User: How can a small helical binder cover greasy patches on a target's helices and strands while also satisfying the charged groups around them? That is the problem posed by a putative pre-16S rRNA nuclease from Myxococcales.

Target sequence: MKTLALDMGSKRIGLAISDDAGTFAFPSGKLDRKGRKVDLESLATLVEEREVKRIVIGIPLHMNGRPGKGAEAAHAFAKDLSVATGISVDTIDERLTTVEAERALTATGRRAKKQREVIDSVAASIILSTYLSMQENLAERARASDPEESDS

Starting binder, 70 residues: MSEEEILEEYAEEFIDLVKIVFRLFARELRYQGGNPLNRRNQIRQMLYFIAYLAREQIKELREALRRANQ

Backbone model:
Amino acid sequence: MKTLALDMGSKRIGLAISDDAGTFAFPSGKLDRKGRKVDLESLATLVEEREVKRIVIGIPLHMNGRPGKGAEAAHAFAKDLSVATGISVDTIDERLTTVEAERALTATGRRAKKQREVIDSVAASIILSTYLSMQENLAERARASDPEESDS
Amino acid sequence: MSEEEILEEYAEEFIDLVKIVFRLFARELRYQGGNPLNRRNQIRQMLYFIAYLAREQIKELREALRRANQ
Repeated sequence: MKTLALDMGSKRIGLAISDDAGTFAFPSGKLDRKGRKVDLESLATLVEEREVKRIVIGIPLHMNGRPGKGAEAAHAFAKDLSVATGISVDTIDERLTTVEAERALTATGRRAKKQREVIDSVAASIILSTYLSMQENLAERARASDPEESDS
Repeated sequence: MSEEEILEEYAEEFIDLVKIVFRLFARELRYQGGNPLNRRNQIRQMLYFIAYLAREQIKELREALRRANQ
């Protein structure tokens, strides 16, 4: 099913949208944050225009697996977005170290802006592709754990 | 800047961007475990993203070469 992923940032929300089958994650730009109500309205419009069927939001975690800064706000936003769109909004734990490490390695100067834009674009795509893979892995584990009960 | 220097700068930039994509997806591949279908899908996703970056880099390179010839 067509799925939208959000990479929640303080100034921007990174966007990635899947194909209809939920196989590929396409980078789909960003939303400049303008406040909770405006952001929710913009996303509800996007969901309707693109015929999105499911949303996933990355929840930031520290390296030790504990909730990172902004995790409570991201969970609250997910609830409000589900109400505003009327569709399922899932969350996925995202360890910040992969993306934060790449952001920290970004050089200053004329290449740094483009590198940061690419990192942000990849981050939303990774959230989406990880979610789609985890959904497939969970379905596979469920089949493997009940082989004898499937005989009926 | 000469056309050769422009080509070299854009090539170096593209290589650096591709390295970033590889590092981000390489961590994702390790996290996914051993499911062959998931691994194949993630590799396709990475290659798709690299193709996307290549298209964008080519557009910027063409514009830079056009400006240098004015």

Advisor: Burying nonpolar surface helps, but any polar group buried along with it needs a partner. Every structure and effect described here is computed, not measured.

User: Do the replacements p.Val21Ile and p.Asn35Phe make this a better binder?

Advisor: No, a worse one is predicted. In the binder's first helix, Val21 grazes target Val118 and Val122, while isoleucine rests against Val118. Loop residue 35 gives up a faint contact with target Asn137, and its new ring finds no lasting partner. Exposing that ring may be costly, but either replacement could be responsible.

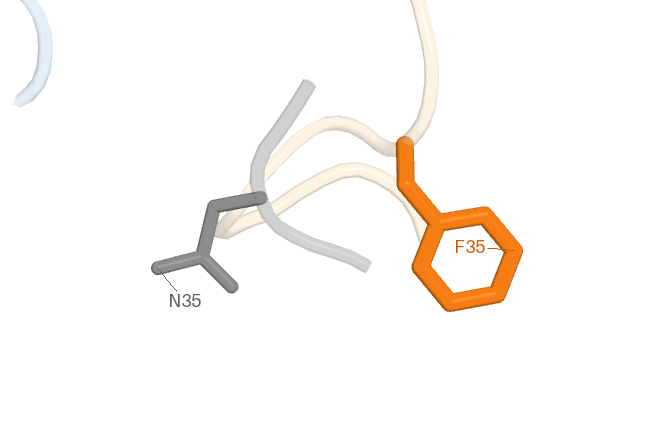
The p.Asn35Phe site, with the old binder overlaid on the new pose, the old side chain gray, the new orange, and no target residue (otherwise blue) near enough to draw. Only one of the repeated predictions is pictured each time, with dashes for its possible hydrogen bonds; the discussion ignores those that don't recur across predictions.

User: How would p.Ile20Val with p.Asn38Gly change engagement with the target?

Advisor: They weaken the modelled engagement. The shorter valine keeps target Ile119 but exchanges Gln115 for Glu102. Glycine loses asparagine's light touch on target Ser133 and Asn137, and may also destabilize the binder's second helix.

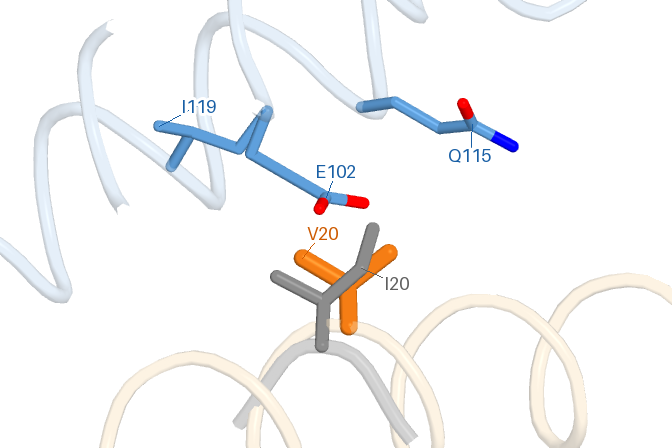
The p.Ile20Val site with target Glu102, Gln115 and Ile119.

User: Are p.Glu13Asp and p.Arg27Val likely to harm binding?

Advisor: Yes, they are predicted to be harmful. Glu13 lies against target Arg111 and Lys114, pairing with the lysine's charge; the shorter aspartate makes only a salt bridge to Arg111. Valine preserves position 27's contact with target Thr98. Binder Leu17 also loses target Lys114 and Gln115, suggesting a looser fit along the first helix.

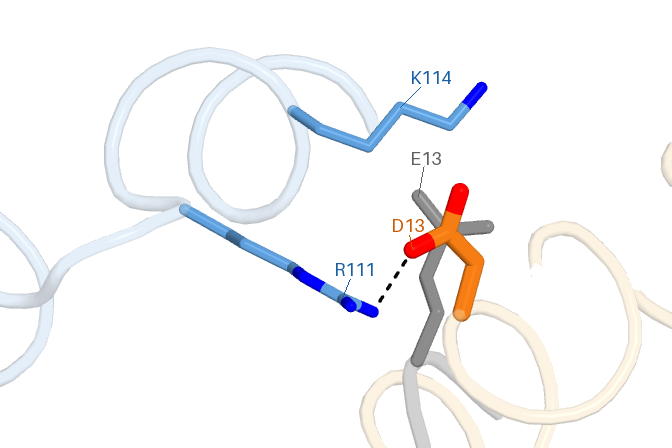
The p.Glu13Asp site with target Arg111 and Lys114.

User: Would p.Asn41Arg and p.Tyr52Trp tighten or loosen the grip?

Advisor: Tighten it, the prediction says, making this the best design so far. Asn41, in the second helix, hardly reaches target Glu136. Arginine forms salt bridges to Glu136 and Glu140, hydrogen-bonds to Asn137 and lies against Ser133. Tryptophan covers target Pro27, as tyrosine does. A long cation plausibly suits this acidic patch, though its contribution isn't isolated.

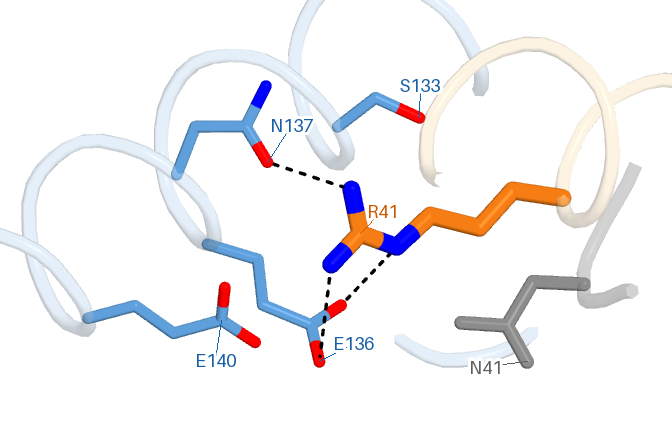
The p.Asn41Arg site with target Ser133, Glu136, Asn137 and Glu140.

User: Do p.Glu9Tyr and p.Ile20Leu reduce affinity?

Advisor: Yes, predicted affinity falls. Tyrosine touches target Arg110 but cannot replace Glu9's salt bridges to Arg110 and Arg111. Leucine meets target Gln115 and Ile119, as isoleucine does, and adds Glu102. The lost charge pairing is a plausible cause, although binder Glu13 also slips off target Lys114.

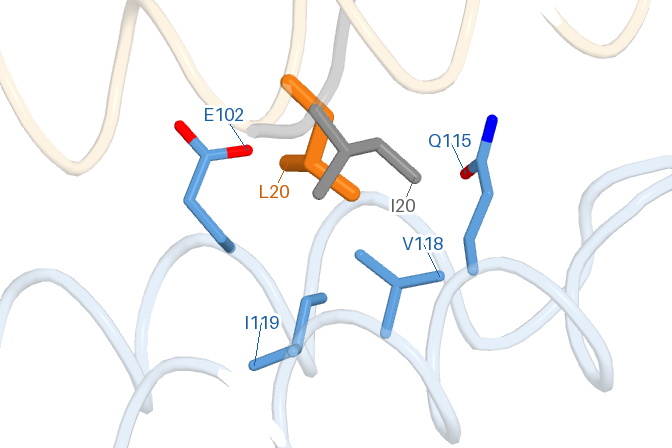
The p.Ile20Leu site with target Glu102, Gln115, Val118 and Ile119.

User: Does the variant with p.Leu37Gln and p.Gln45Ala bind better?

Advisor: Yes, in the prediction, and both are kept. Leu37 only skims target Asn137 and Glu140, whereas glutamine hydrogen-bonds to Glu136. Alanine surrenders Gln45's packing and its hydrogen bond to the backbone of target Ala25. Binder Arg41 shifts, however, reaching target Ser129 and the Thr23 backbone, so a small residue at 45 may give it room.

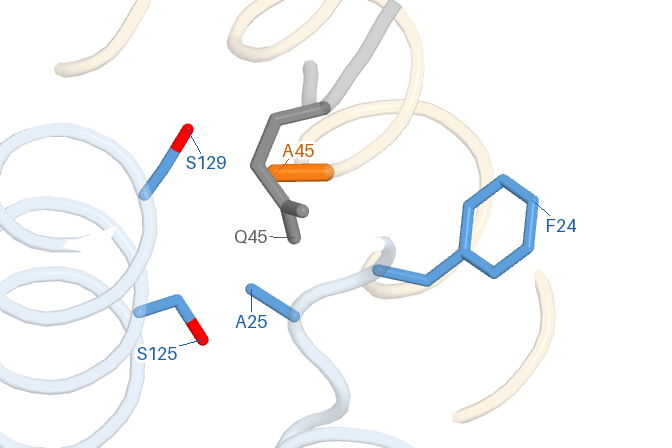
The p.Gln45Ala site with target Phe24, Ala25, Ser125 and Ser129.

User: What do p.Val18Ala and p.Asn38Leu do to engagement?

Advisor: They are expected to strengthen it, and both carry forward. Position 18 has no stable target contact either way. Leucine trades a hydrogen bond to target Ser133 for packing against it, while binder Gln37 gains hydrogen bonds to target Ser133 and Asn137. Leucine also favors helices more than asparagine or glycine does, which may help.

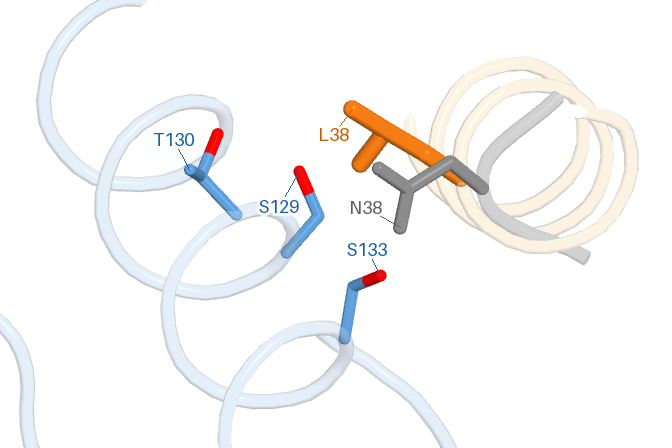
The p.Asn38Leu site with target Ser129, Thr130 and Ser133.

User: Is combining p.Tyr48Ala with p.Gln57Met likely to hurt binding?

Advisor: Yes, harm is predicted. Tyr48 spans target Phe24 and Phe26, but alanine reaches only Phe26. Methionine cannot reproduce Gln57's hydrogen bond to target Lys114. Either loss in the second helix could matter.

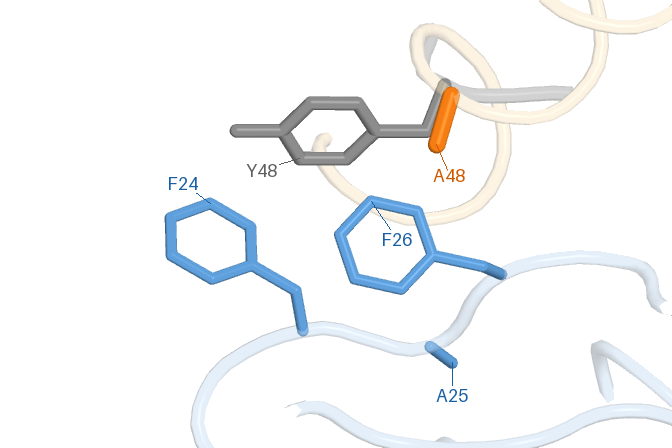
The p.Tyr48Ala site with target Phe24, Ala25 and Phe26.

User: Would p.Leu17Met and p.Gln32Asn tighten or loosen the hold?

Advisor: Neither, by the prediction, so they are not kept. Methionine retains leucine's packing against target Lys114 and Val118, dropping Gln115, and neither amide at 32 holds a contact. Position 17 seems to accept another flexible hydrophobic residue.

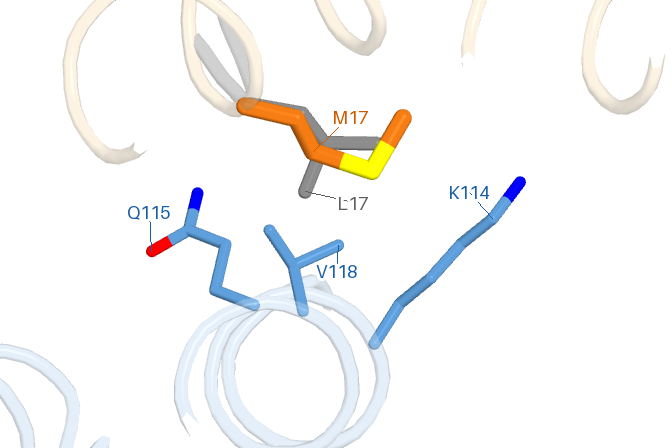
The p.Leu17Met site with target Lys114, Gln115 and Val118.

User: Is affinity lower with p.Glu28Thr and p.Tyr31Met?

Advisor: No, computed affinity seems steady, and the best design so far stands. Threonine sits against target Ile126 as glutamate does. Tyr31 has no persistent partner in this comparison, and methionine merely brushes target Thr97 and Thr98.

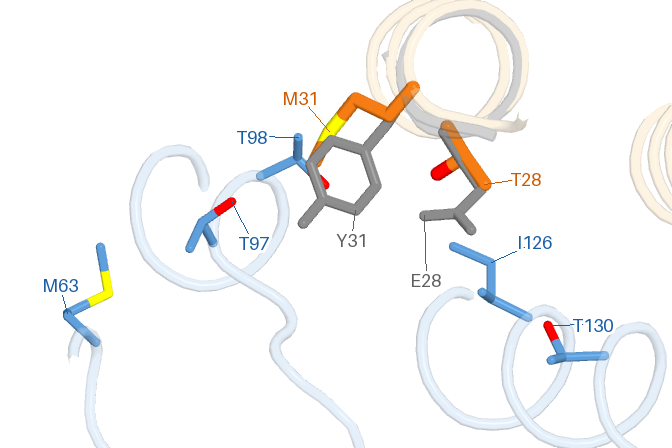
The p.Glu28Thr and p.Tyr31Met sites with target Thr97, Thr98 and Ile126.

User: Do p.Ile20Pro and p.Phe49Trp improve the binder?

Advisor: No, it is predicted to be far worse. Ile20 contacts target Glu102, Gln115 and Ile119; proline scarcely reaches Ile119 and, lacking a backbone NH, probably distorts the first helix. Tryptophan keeps Phe49's contacts with target Pro27, Val118, Ser121 and Val122, adding a hydrogen bond to Ser125. Proline is the likelier culprit, though the larger ring isn't cleared.

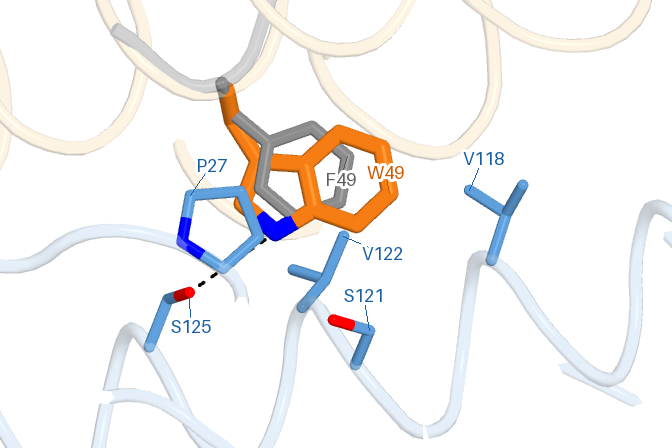
The p.Phe49Trp site with target Pro27, Val118, Ser121, Val122 and Ser125.

User: How does engagement respond to p.Val21Gly and p.Arg27Phe?

Advisor: It weakens in the model. Glycine gives up valine's packing against target Val122. Phenylalanine moves to target Leu96 and Glu100, abandoning Arg27's contact with Thr98 and its salt bridge to Glu102. Binder Arg23 loses its bridge to that glutamate too, so both packing and charge pairing may suffer.

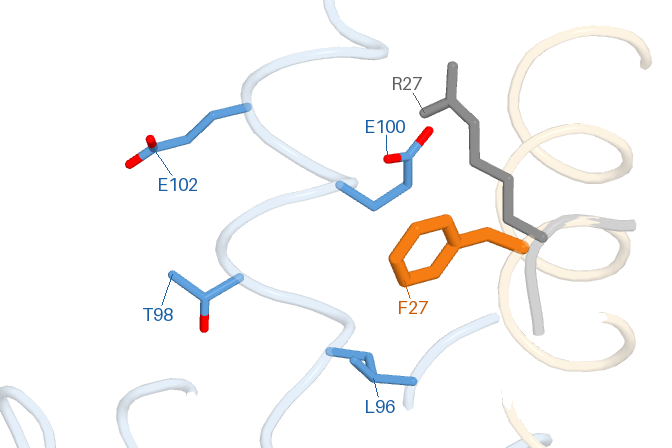
The p.Arg27Phe site with target Leu96, Thr98, Glu100 and Glu102.

User: Are p.Gly33Glu and p.Tyr48Leu likely to damage binding?

Advisor: No, a benefit is predicted, and this becomes the best design so far. Loop position 33 stays clear of the target, and leucine covers target Phe24 and Phe26 as tyrosine does. Elsewhere, binder Glu28 gains target Thr97 and the Thr98 backbone, but it does so in the weaker p.Tyr48Ala variant too. The contacts don't explain this gain.

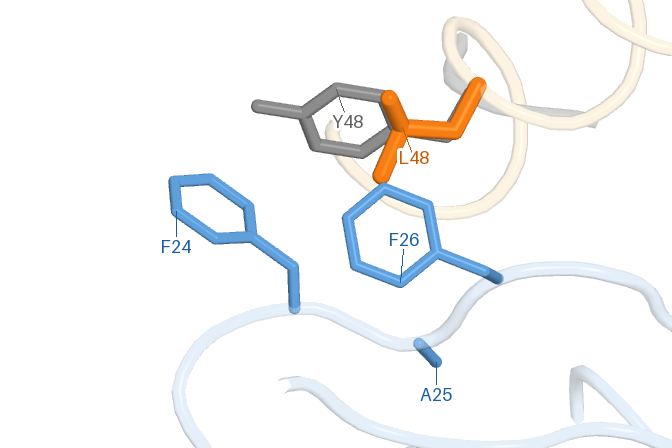
The p.Tyr48Leu site with target Phe24, Ala25 and Phe26.

User: Would p.Ala45Met with p.Leu48Phe make the grip tighter or looser?

Advisor: Looser, as modelled. Methionine presses against target Ala25, Phe26, Pro27 and Ser125, where alanine makes little contact. Phenylalanine keeps leucine's partners, target Phe24 and Phe26, while binder Gln37 loses its hydrogen bond to target Ser133. Larger side chains a turn apart may crowd the second helix against the target's strand.

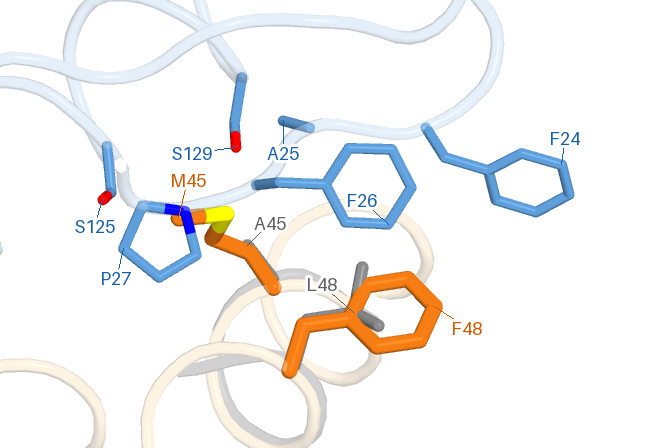
The p.Ala45Met and p.Leu48Phe sites with target Phe24, Ala25, Phe26, Pro27 and Ser125.

User: Do p.Pro36Gly and p.Phe49Thr cost affinity?

Advisor: Yes, predicted affinity decreases. Position 36, at the start of the second helix, holds no target contact before or after. Threonine keeps target Pro27 but loses Val118, Ser121 and Val122, probably leaving a gap where the ring links the target's strand and helix.

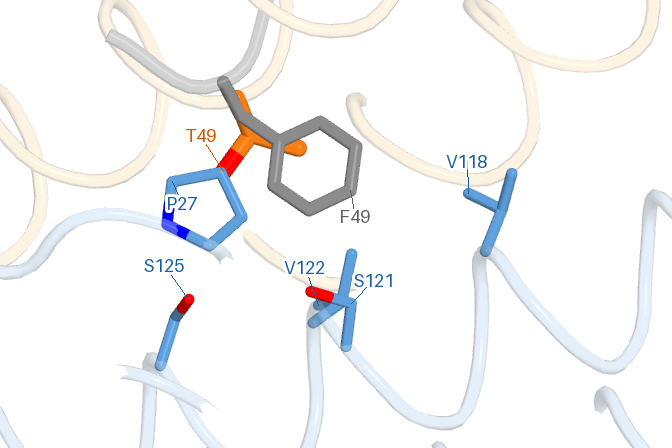
The p.Phe49Thr site with target Pro27, Val118, Ser121, Val122 and Ser125.

User: Does p.Asp16Glu together with p.Phe49Thr give a better binder?

Advisor: No, the prediction is for a worse one. Asp16 only grazes target Gln115, whereas glutamate forms a salt bridge to Arg111. Threonine again retains only target Pro27, and the peripheral ion pair apparently cannot make up for the missing ring.

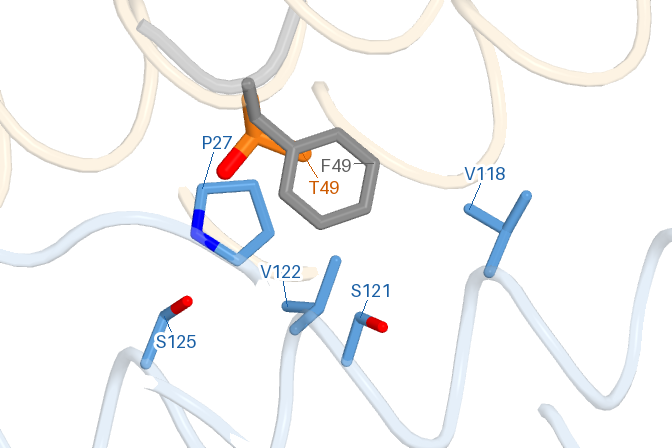
The p.Phe49Thr site in this variant, with target Pro27, Val118, Ser121 and Val122.

User: How would p.Leu48Asn with p.Phe49Thr affect engagement?

Advisor: They weaken the computed engagement. Asparagine keeps target Phe26 and hydrogen-bonds to the Ala25 backbone, but loses leucine's contact with Phe24. With threonine reaching only target Pro27, the second helix offers much less nonpolar cover.

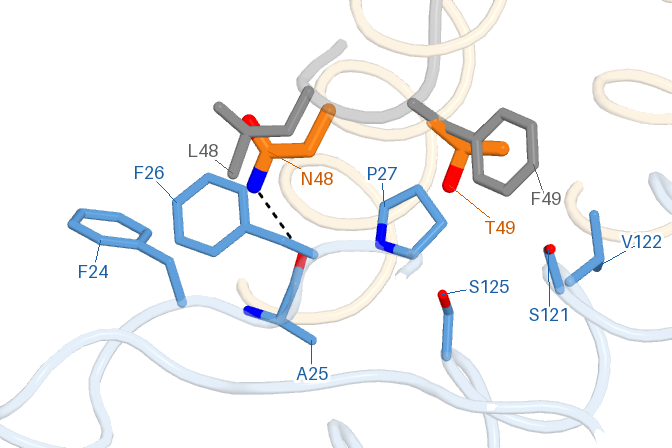
The p.Leu48Asn and p.Phe49Thr sites with target Phe24, Ala25, Phe26 and Pro27.

User: Are p.Val21Ala and p.Phe49Thr likely to be harmful?

Advisor: Yes, they are expected to harm binding. Val21 and Phe49 meet target Val122 from different helices, and their replacements hardly reach it; threonine now barely meets even target Pro27. Every p.Phe49Thr variant fares worse whatever accompanies it, which points to the lost ring, although it is never changed alone.

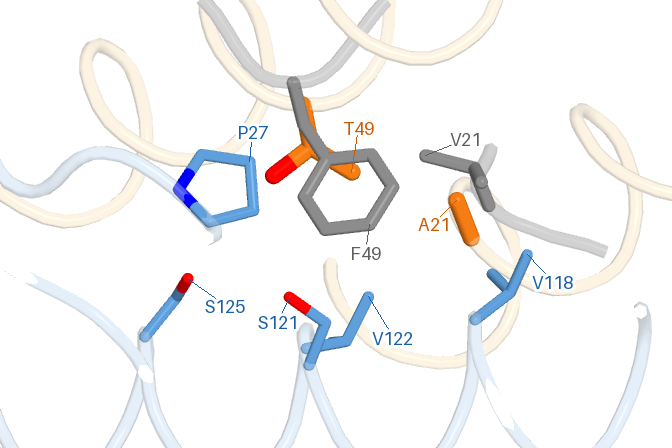
The p.Val21Ala and p.Phe49Thr sites with target Pro27, Val118 and Val122.

User: Which design is best overall, and what does this target want?

Advisor: The best carries p.Val18Ala, p.Gly33Glu, p.Leu37Gln, p.Asn38Leu, p.Asn41Arg, p.Gln45Ala, p.Tyr48Leu and p.Tyr52Trp. It is predicted to bind far better than the start, with a confidently modelled interface.

Final sequence: MSEEEILEEYAEEFIDLAKIVFRLFARELRYQEGNPQLRRRQIRAMLLFIAWLAREQIKELREALRRANQ

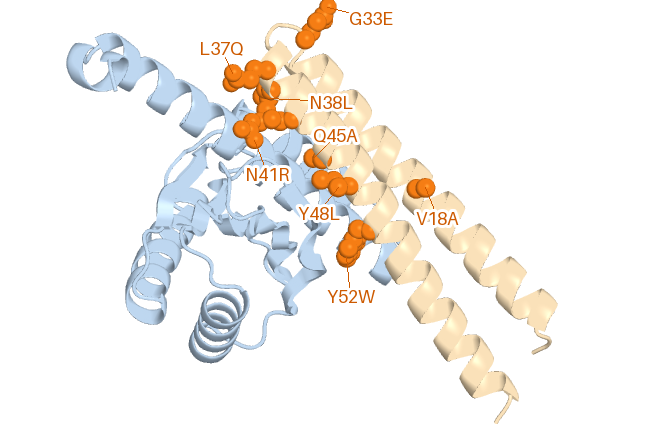
The final complex, with the target pale blue, the binder pale orange and side chains that differ from the start as orange spheres.

The predictions favor a hydrophobic center. Binder Leu17, Ile20, Val21, Leu24 and Phe25 cover the target helix bearing Val118, Ile119, Val122 and Ile126. Phe49 links that helix to target Pro27, with Trp52 alongside. Leu48 covers target Phe24 and Phe26, next to a small residue at binder position 45.

At the rim, they favor matched polar groups: binder Arg41 for target Glu136, Arg27 for Glu102, and Glu13, Gln57 and Glu60 for Lys114. Binder Gln37 and Leu38 supply a hydrogen bond and packing at target Ser133.

Because replacements come in pairs, individual preferences remain inferences. The predictions argue against proline or glycine within the helices, shrinking Phe49, resizing Ile20 or Val21, enlarging positions 45 and 48 together, and removing charges that have partners on the target.